# Substitutions in an antibody Fv modelled against a MarR family regulator

The target is a MarR family transcriptional regulator from Catenulispora, or possibly one domain of it, and the binder is an antibody Fv with a heavy and a light chain. Every structure and binding effect here is a computed estimate that still awaits testing at the bench.

Target sequence: MGVDQNPAAVGELFETVTVLMMRHVPAPDGLSLTAAATLSSLRRRGPQRITSLAVSQGVTQPSMTQLLRRLEDAGLVVRVADPTDGRVVLVELTAAGEETLRTRWNTRLAHLDKVLETLTAEERATLQRAAEQALPVAQKLVNSLAARY

Starting design: VH: EVQLQESGPSLVKPSQTLSLTCSVTGDSVTRQAWSWIRKFPGNKLEYMGYITNKGRTYYHPSLKSRISITRDTSKNQYYLQLNSVTTEDTATYYCARYNLYYWGQGTSVTVSS VL: DIVLTQSPATLSVTPGDSVSLSCRASQSVDEDLHWYQQKSHESPRLLIKYADERMSGIPSRFSGSGSGTDFTLSINSVETEDFGMYFCQQSEELSVTFGGGTKLEIK

Folding the sequences together gives this model.
């Protein structure tokens, strides 16, 4: 990479935050990482085909089908007809699925808040400013990667 | 635990509209998708359709011109209307959760002059 | 619609016998095939989901197998409480369909 782009600093930050979130900000709701990511994608982007979800989540179609069966059994998703082509079946997040994601997020925020209590007010402010600047860029990256599939 | 209970008339005249209510306890009609199924004399089961928490409906094509599924979130109920009934609509009607894990007790409806 | 053909229509057996009930789909439903028991004046009860996944609380004498178009519900050593109607149901399409049923009755 060029000198005017420094992926090492971004890579180190992402890795450090990932370790922090995995070790110290638990998600005690029994959802696998792929399950939570699938529900989040449905919330962000709306109804999607099973094949599109499999590609975007980096799993095989049989694995995604099995996951979606479990999510459907739990009432977190439903299958609906595509309004523009009734032969196409899409997967849609239910309100129960939205609530599950909200509860998961609130639980993780409560744990994160406790972790952040070890910081000074100045350190929290620094982290907040960095997060406000980085978040739109990080979201653009996630969206562009999903669009390749 | 999710429980469903059907209610409505047991006798309806031909050409009238059949209206049934499903009362849901243990879950909210706005959180899930909900179905109607019927069983004819002779033990033939027919899936009629569903309504999602967002109000999207699916209706079996054979019923699409006559069926309506709606809900009332304040009462935690959802409804079946079947227009222009004939004696061929005589059946036991069940409400159920979308994935058919939880069923109501069923209500017997006879269409007769 | 996907037609599910159940056979036989009636099975007459003695408690202790082992039986197999067949469900054949007019086109592939992959593993999206489920089995229900319905006794007189009761609602259908889900026994097996997704061809072979036994529901919690269902005795181990019930088992399911198959994929695609041919499916079997097996009951090893039928007990008196097992008599009643058995239906298969597919969920591969939004247009959910049921088989015509197999009546399991005492001989």
């Amino acid at each position: 990479m060029g000198v005017d782009q420094n992926p090492a600093a971004v890579g180190e930050l992402f890795e450090t935050v990932t370790v922090l979130m995995m070790r110290h900000v638990p998600a005690p709701d029994g959802l696998s990482l792929t399950a939570a990511a699938t529900l989040s994608s449905l919330r962000r982007r709306g109804p999607q085909r099973i094949t599109s979800l499999a590609v975007s989540q980096g799993v095989t179609q049989p694995s995604m089908t099995q996951l979606l069966r479990r999510l459907e059994d739990a009432g977190l998703v439903v299958r609906v007809a595509d309004p523009t082509d009734g032969r196409v079946v899409l997967v849609e997040l239910t309100a129960a699925g939205e609530e599950t994601l909200r509860t998961r997020w609130n639980t993780r925020l409560a744990h994160l808040d406790k972790v952040l209590e070890t910081l000074t007010a100045e350190e929290r402010a620094t982290l907040q400013r960095a997060a406000e600047q980085a978040l739109p860029v990080a979201q653009k990256l996630v969206n562009s990667l999903a669009a390749r599939y | 635990e999710v429980q469903l209970q059907e209610s409505g008339p047991s006798l309806v005249k031909p050409s009238q509209t059949l209206s049934l209510t499903c009362s849901v306890t243990g879950d909210s009609v706005t959180r899930q998708a909900w179905s109607w199924i019927r069983k004819f004399p002779g033990n033939k089961l027919e899936y009629m359709g569903y309504i999602t928490n967002k109000g999207r409906t699916y209706y079996h094509p054979s019923l699409k011109s006559r069926i309506s599924i709606t809900r009332d979130t304040s009462k935690n109920q959802y409804y079946l209307q079947l227009n222009s009934v004939t004696t061929e609509d005589t059946a036991t009607y069940y409400c159920a959760r979308y994935n058919l894990y939880y069923w109501g007790q069923g209500t017997s409806v006879t269409v007769s002059s | 619609d996907i037609v599910l053909t159940q056979s036989p229509a009636t099975l007459s057996v003695t408690p202790g016998d082992s039986v197999s009930l067949s469900c054949r789909a007019s086109q592939s439903v992959d593993e999206d095939l489920h089995w229900y028991q319905q006794k007189s004046h009761e609602s259908p009860r889900l026994l097996i989901k997704y061809a072979d996944e036994r529901m919690s609380g269902i005795p181990s004498r019930f088992s399911g197998s198959g994929s695609g178009t041919d499916f079997t519900l097996s009951i090893n050593s039928v007990e008196t409480e097992d008599f009643g109607m058995y239906f298969c149901q597919q969920s591969e399409e939004l247009s959910v369909t049921f088989g015509g049923g197999t009546k399991l009755e005492i001989k």

Residues are numbered sequentially along each chain, without an antibody numbering scheme. The starting design sits across target helices and the strands between them. At one end, light Glu31 and Asp32 form salt bridges with target Arg69. Nearby, target Asp73 meets light Lys49 and Tyr50 and heavy Asn99 and Tyr101. In the middle, heavy Tyr50 and Tyr98 and light Ser91, Glu92 and Leu94 engage the strand around target Arg79. At the other end, heavy Lys54 and Arg56 pair with target Glu92, while heavy Arg31 reaches target Ala96 and Glu99.

Each round makes a substitution in the incumbent, the best design so far, and is judged against it.

Round 1. The binder is modified by light Glu53Gln, and its predicted affinity falls sharply. This CDR-L2 glutamate has no lasting contact with the target in the starting model, yet with glutamine in its place the complex cannot be modelled with confidence. The contacts do not explain the result. Glutamine is about the same size but neutral, so the negative charge may matter over a distance. The starting design remains the incumbent.

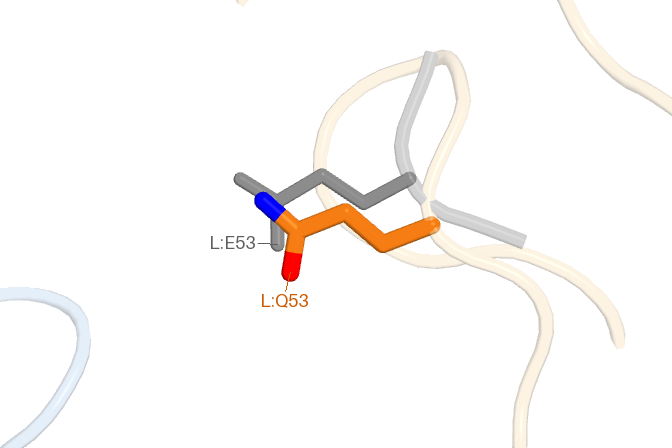
Light Glu53Gln, with no target residue near enough to draw; in the close-ups the old side chain is gray, the new one orange and target residues blue. The close-ups each come from a single predicted structure, whose polar contacts are dashed; the text follows the consensus of the predictions, so the two can differ.

Round 2. For heavy Asn99His, the computed consequence is a large loss in complex formation. Asn99, in CDR-H3, hydrogen bonds to the backbone of target Asp73, and the histidine variant finds no reliable binding position. A backbone partner has little freedom to move, so a bulkier ring with differently placed donors may be unable to reproduce the bond. Asn99 stays.

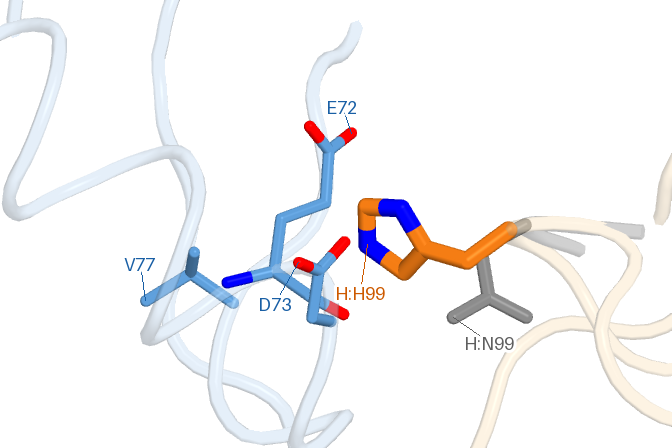
Heavy Asn99His, laid onto the earlier design's pose, with target Glu72, Asp73 and Val77.

Round 3. The light Tyr50His variant, modelled with the target, appears to be a weaker binder. Tyr50, in CDR-L2, lies against target Arg69 and Asp73 and hydrogen bonds to Asp73. Histidine does the same, and heavy Gln32 even adds a hydrogen bond to the backbone of target Gly75. The contacts therefore give no clear reason for the loss, though the smaller ring may cover this helix less well. The incumbent keeps its tyrosine.

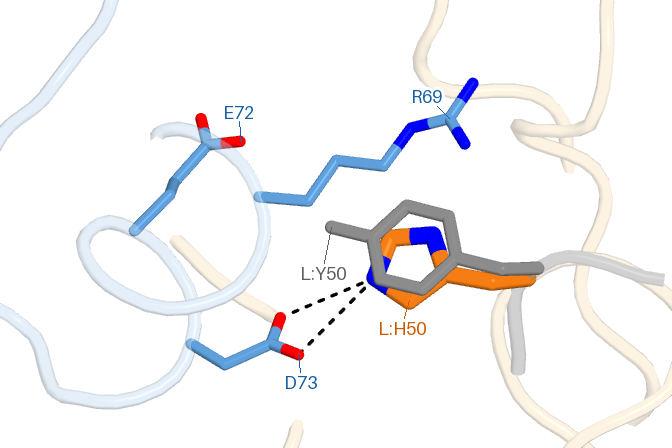
Light Tyr50His with target Arg69, Glu72 and Asp73.

Round 4. The heavy Asn99Asp variant is predicted to lose a great deal of affinity. The hydrogen bond from Asn99 to the backbone of target Asp73 is again at stake, and again no dependable pose emerges. Aspartate has nearly the shape of asparagine, but it lacks the amide donor and brings a negative charge toward target Glu72 and Asp73. Together with round 2, this suggests that the position needs both compact size and a neutral donor. Asn99 is retained.

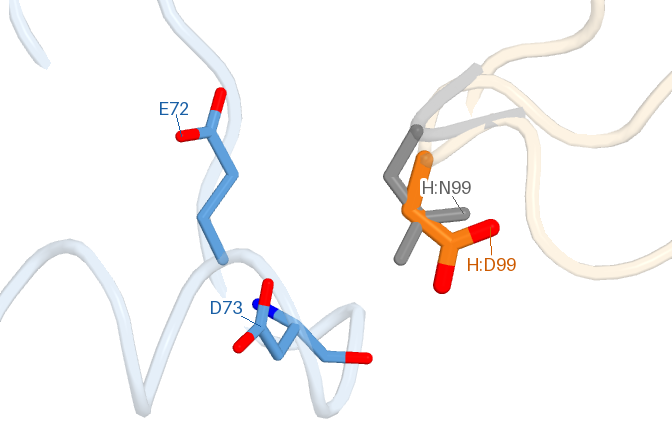
Heavy Asn99Asp, laid onto the earlier design's pose, with target Glu72 and Asp73.

Round 5. With heavy Gln32Phe, the binder's computed affinity holds steady. Gln32, in CDR-H1, only grazes target Ala74, Gly75 and Ala96, whereas phenylalanine settles against Gly75 and Ala96. These small residues leave room for a ring but offer it little side-chain surface, which may be why the closer fit earns nothing. The substitution is not carried forward.

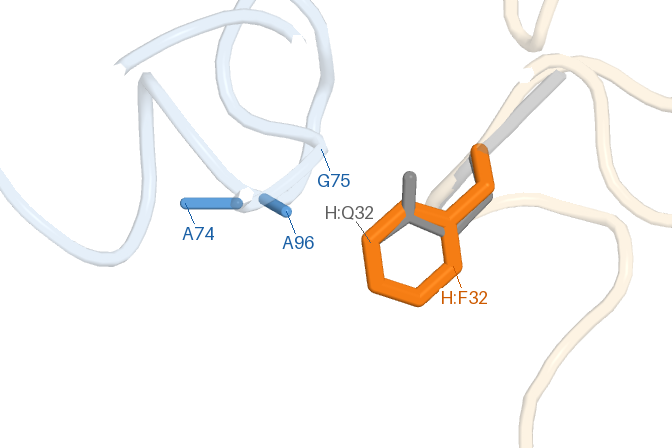
Heavy Gln32Phe with target Ala74, Gly75 and Ala96.

Round 6. Light Glu31Ile brings a predicted gain in complex formation. This CDR-L1 position gives up its salt bridge with target Arg69 and instead packs against that residue, while neighbouring light Asp30 picks up a salt bridge to it. Light Lys49 now rests against target Asp73, and light Tyr50 trades its hydrogen bond to Asp73 for one to the backbone of Arg69. Arginine has a hydrocarbon stem as well as a charged tip, and the likely advantage is that isoleucine covers the stem while light Asp30 and Asp32 satisfy the charge. This variant becomes the incumbent.

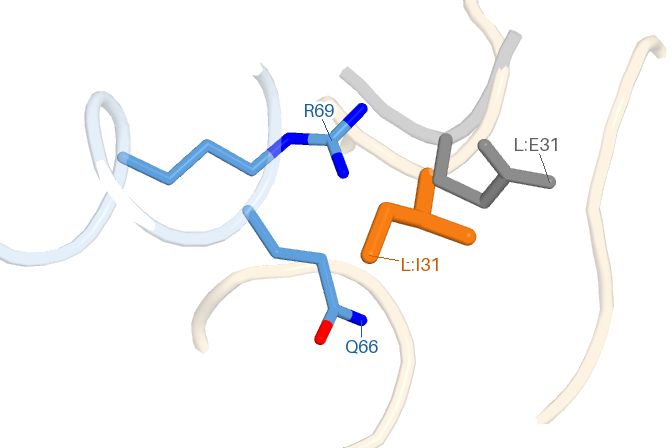
Light Glu31Ile with target Gln66 and Arg69.

Round 7. Modelled in complex, the heavy Asn53Ile variant seems a far weaker binder. In the incumbent, this CDR-H2 asparagine sits against target Thr94, in the loop just before a helix. With isoleucine, the model reaches no trustworthy arrangement of the complex. The first turn of a helix exposes backbone NH groups, and a branched, nonpolar side chain may crowd them without offering a hydrogen bond. The incumbent is unchanged.

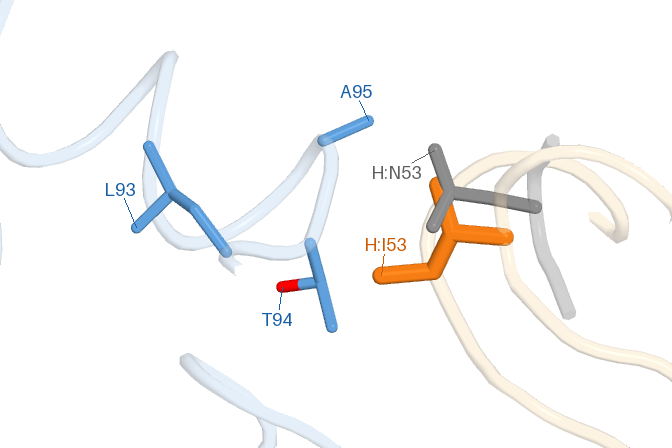
Heavy Asn53Ile, laid onto the earlier design's pose, with target Leu93, Thr94 and Ala95.

Round 8. The heavy Arg31Tyr variant keeps about the same predicted affinity. Arg31, in CDR-H1, packs against target Ala96, makes a backbone-to-backbone hydrogen bond with it, and forms a salt bridge with target Glu99. Tyrosine preserves the backbone bond and lies across both Ala95 and Ala96, but gives up the salt bridge. Either the added packing offsets that loss or the salt bridge contributes little. Arg31 stays in place.

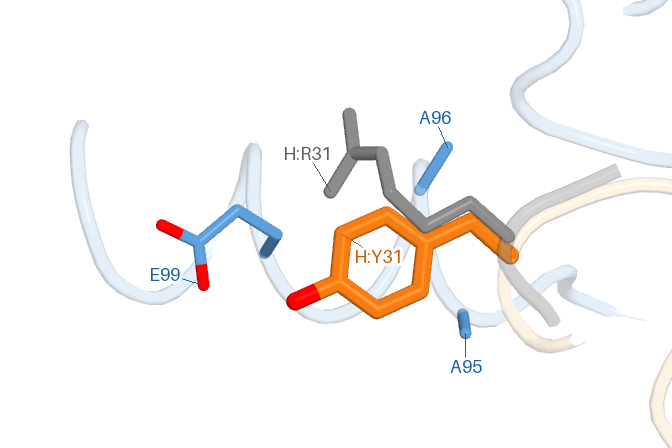
Heavy Arg31Tyr with target Ala95, Ala96 and Glu99.

Round 9. When light Asp32Tyr is introduced, modelled affinity falls. The salt bridge from this CDR-L1 aspartate to target Arg69 gives way to packing against target Thr65 and Arg69. Light Ser91 and Glu92 pick up polar contacts with Arg69, and light Tyr50 regains its hydrogen bond to target Asp73. However, light Asp30 and Ile31 both lose hold of Arg69, and light Lys49 no longer packs against Asp73. Exchanging charge for packing is predicted to help at light position 31, but next door it seems to undo that very arrangement. Asp32 is kept.

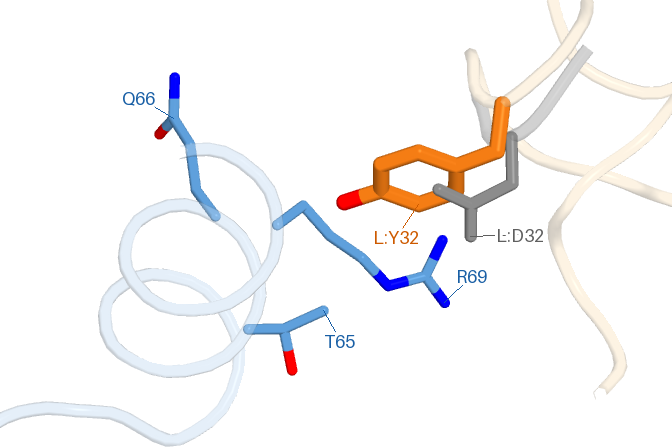
Light Asp32Tyr with target Thr65, Gln66 and Arg69.

Round 10. The computed effect of heavy Asn53Asp on complex formation is a gain. Where asparagine touches only target Thr94, aspartate lies against Thr94 and Ala95 and hydrogen bonds to the Ala95 backbone. Heavy Lys54 also gains a hydrogen bond to the backbone of target Leu93. Ala95 begins a helix, where a carboxylate is well suited to accept a bond from a free NH group. Such capping would explain the gain and also fits the poor result with isoleucine. The new incumbent carries both light Glu31Ile and heavy Asn53Asp.

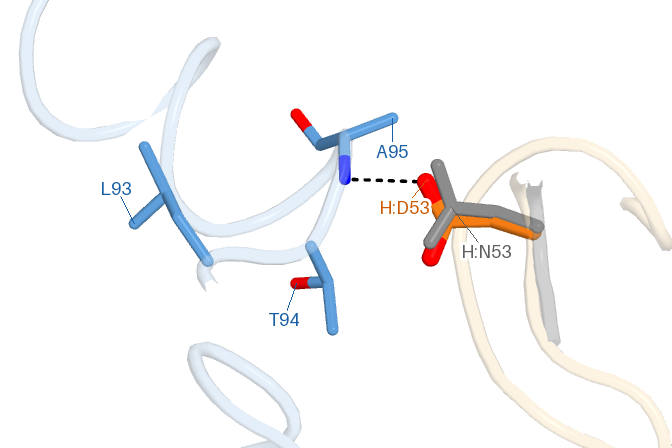
Heavy Asn53Asp with target Leu93, Thr94 and Ala95.

Round 11. In the modelled complex, the light Asp32Pro variant looks like a weaker binder. Proline makes no sustained contact with the target, so the salt bridge from this position to target Arg69 disappears, as does the one from light Asp30. Contacts shift at the far end too, where heavy Asp53 stops packing against target Ala95 and comes near the like charge of target Glu92. Proline may distort the loop, but because tyrosine also fares worse here, the missing carboxylate is the simpler explanation. The incumbent stands.

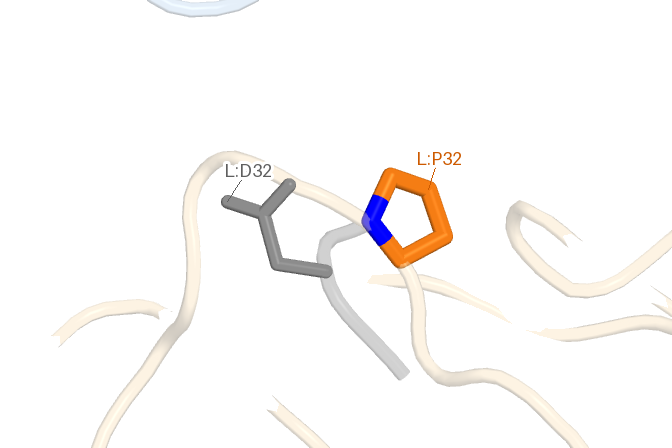
Light Asp32Pro, with the old binder laid onto the new pose and no target residue near enough to draw.

Round 12. The heavy Tyr98Ala variant loses affinity in the prediction. Tyr98, in CDR-H3, links a target helix to the adjoining strand: it packs against target Glu72 and Val78 and hydrogen bonds to Glu72 and the backbone of Arg79. Alanine is too short to maintain any of this. Heavy Thr52 comes up against target Val78 and heavy Gln32 against target Gly75, apparently without making up the difference. Tyr98 remains.

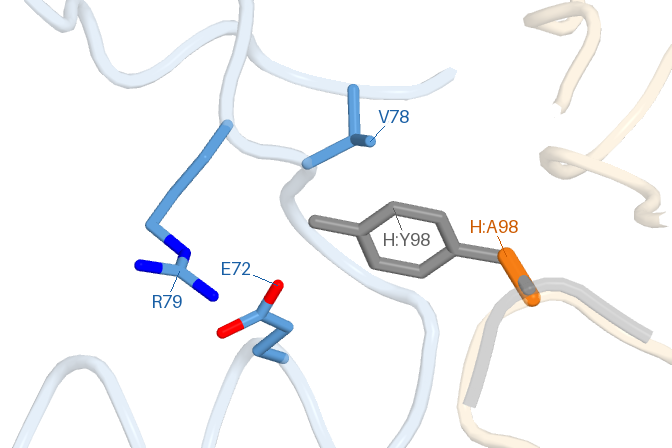
Heavy Tyr98Ala with target Glu72, Val78 and Arg79.

Round 13. The binder is altered by heavy Tyr101Val, and its expected affinity stays about level. Tyr101, also in CDR-H3, packs against target Asp73 and hydrogen bonds to it, while valine has no persistent target contact. Light Tyr50 takes up both kinds of interaction with Asp73, which plausibly compensates. With no clear advantage, the variant does not replace the incumbent.

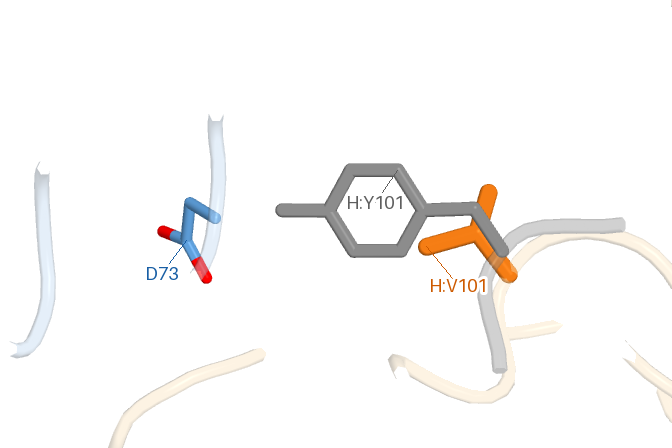
Heavy Tyr101Val with target Asp73.

Round 14. Heavy Tyr101Ile makes no clear difference to predicted complex formation. Although larger than valine, isoleucine likewise loses the tyrosine's packing and hydrogen bond with target Asp73, and light Tyr50 again supplies them. The repeated pattern suggests that Asp73 can be served by a tyrosine from either chain. The incumbent keeps Tyr101.

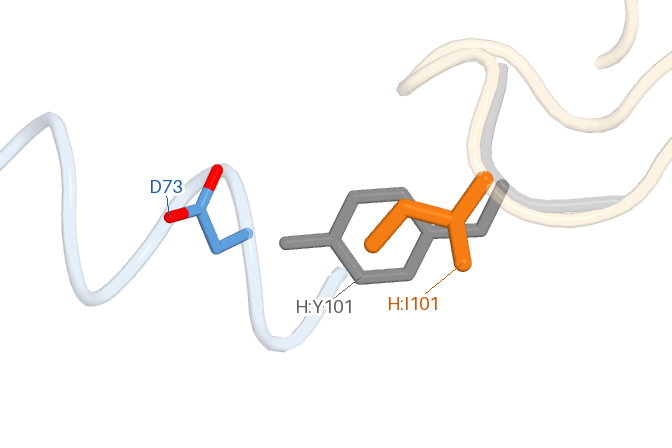
Heavy Tyr101Ile with target Asp73.

Round 15. The heavy Arg31Lys variant, as modelled, seems no different as a binder. Lysine retains the backbone hydrogen bond with target Ala96 and the salt bridge with target Glu99. It loses arginine's packing against Ala96, while heavy Gln32 gains packing against target Gly75. Arginine, tyrosine and lysine all preserve the backbone bond, which may matter more here than the side chain does. The substitution is set aside.

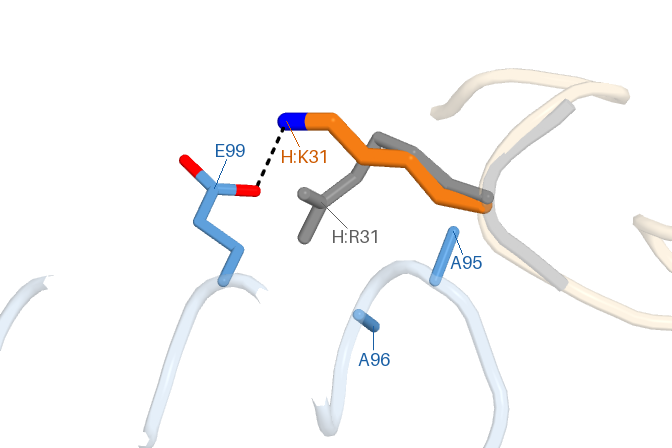
Heavy Arg31Lys with target Ala95, Ala96 and Glu99.

Round 16. The heavy Tyr98Ile variant is computed to lose affinity. Isoleucine just brushes target Val78 and cannot make the tyrosine's hydrogen bonds to target Glu72 and the Arg79 backbone. New packing of heavy Thr52 against Val78 and light Tyr50 against target Asp73 does not rescue it. Since alanine and isoleucine both fall short, the site probably needs the reach of the ring, its hydroxyl, or both. The incumbent holds.

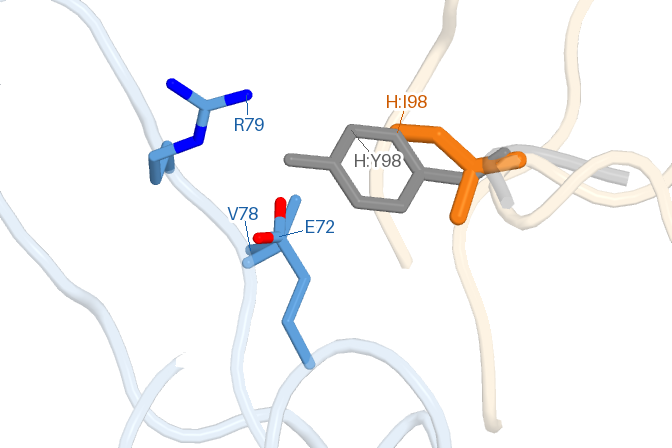
Heavy Tyr98Ile with target Glu72, Val78 and Arg79.

The best design overall is the incumbent from round 10, which differs from the start by light Glu31Ile and heavy Asn53Asp. It is predicted to bind far better than the starting design, and its interface is modelled with moderate confidence.

Final design: VH: EVQLQESGPSLVKPSQTLSLTCSVTGDSVTRQAWSWIRKFPGNKLEYMGYITDKGRTYYHPSLKSRISITRDTSKNQYYLQLNSVTTEDTATYYCARYNLYYWGQGTSVTVSS VL: DIVLTQSPATLSVTPGDSVSLSCRASQSVDIDLHWYQQKSHESPRLLIKYADERMSGIPSRFSGSGSGTDFTLSINSVETEDFGMYFCQQSEELSVTFGGGTKLEIK

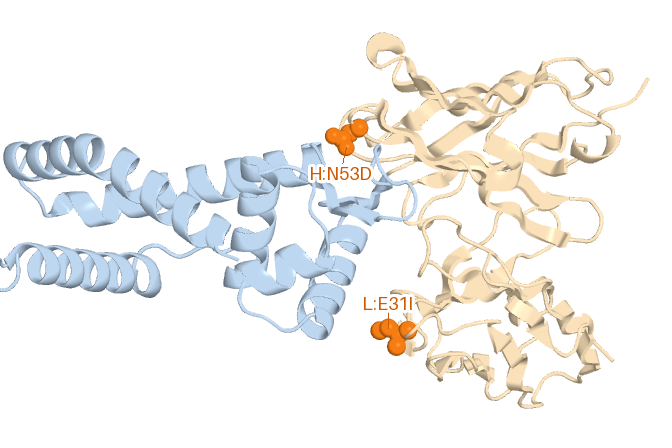
The whole final complex, with the target pale blue, the binder pale orange and the side chains that differ from the start shown as orange spheres.

What does this target want from a binder? Around target Arg69, the predictions favor a mixture of charge and packing: aspartates at light 30 and 32, isoleucine between them, and tyrosine rather than histidine at light 50. They also favor glutamate at light 53, which forms a salt bridge with target Arg70 in the final model, a possible clue to round 1. In the centre, they favor tyrosine at heavy 98 to span target Glu72, Val78 and Arg79, and a small neutral amide at heavy 99 for the Asp73 backbone. At the helix beginning with target Ala95, they favor a short carboxylate at heavy 53.

Heavy 31, 32 and 101 tolerate the substitutions tried, with no predicted gain. Heavy Tyr50 and light Ser91, Glu92 and Leu94 hold the strand around target Arg79, and heavy Arg56 pairs with target Glu92, but these positions are untested. The changes the predictions warn against are removing the negative charge at light 32 or 53, putting an aliphatic residue at heavy 53 or 98, and adding bulk or negative charge at heavy 99.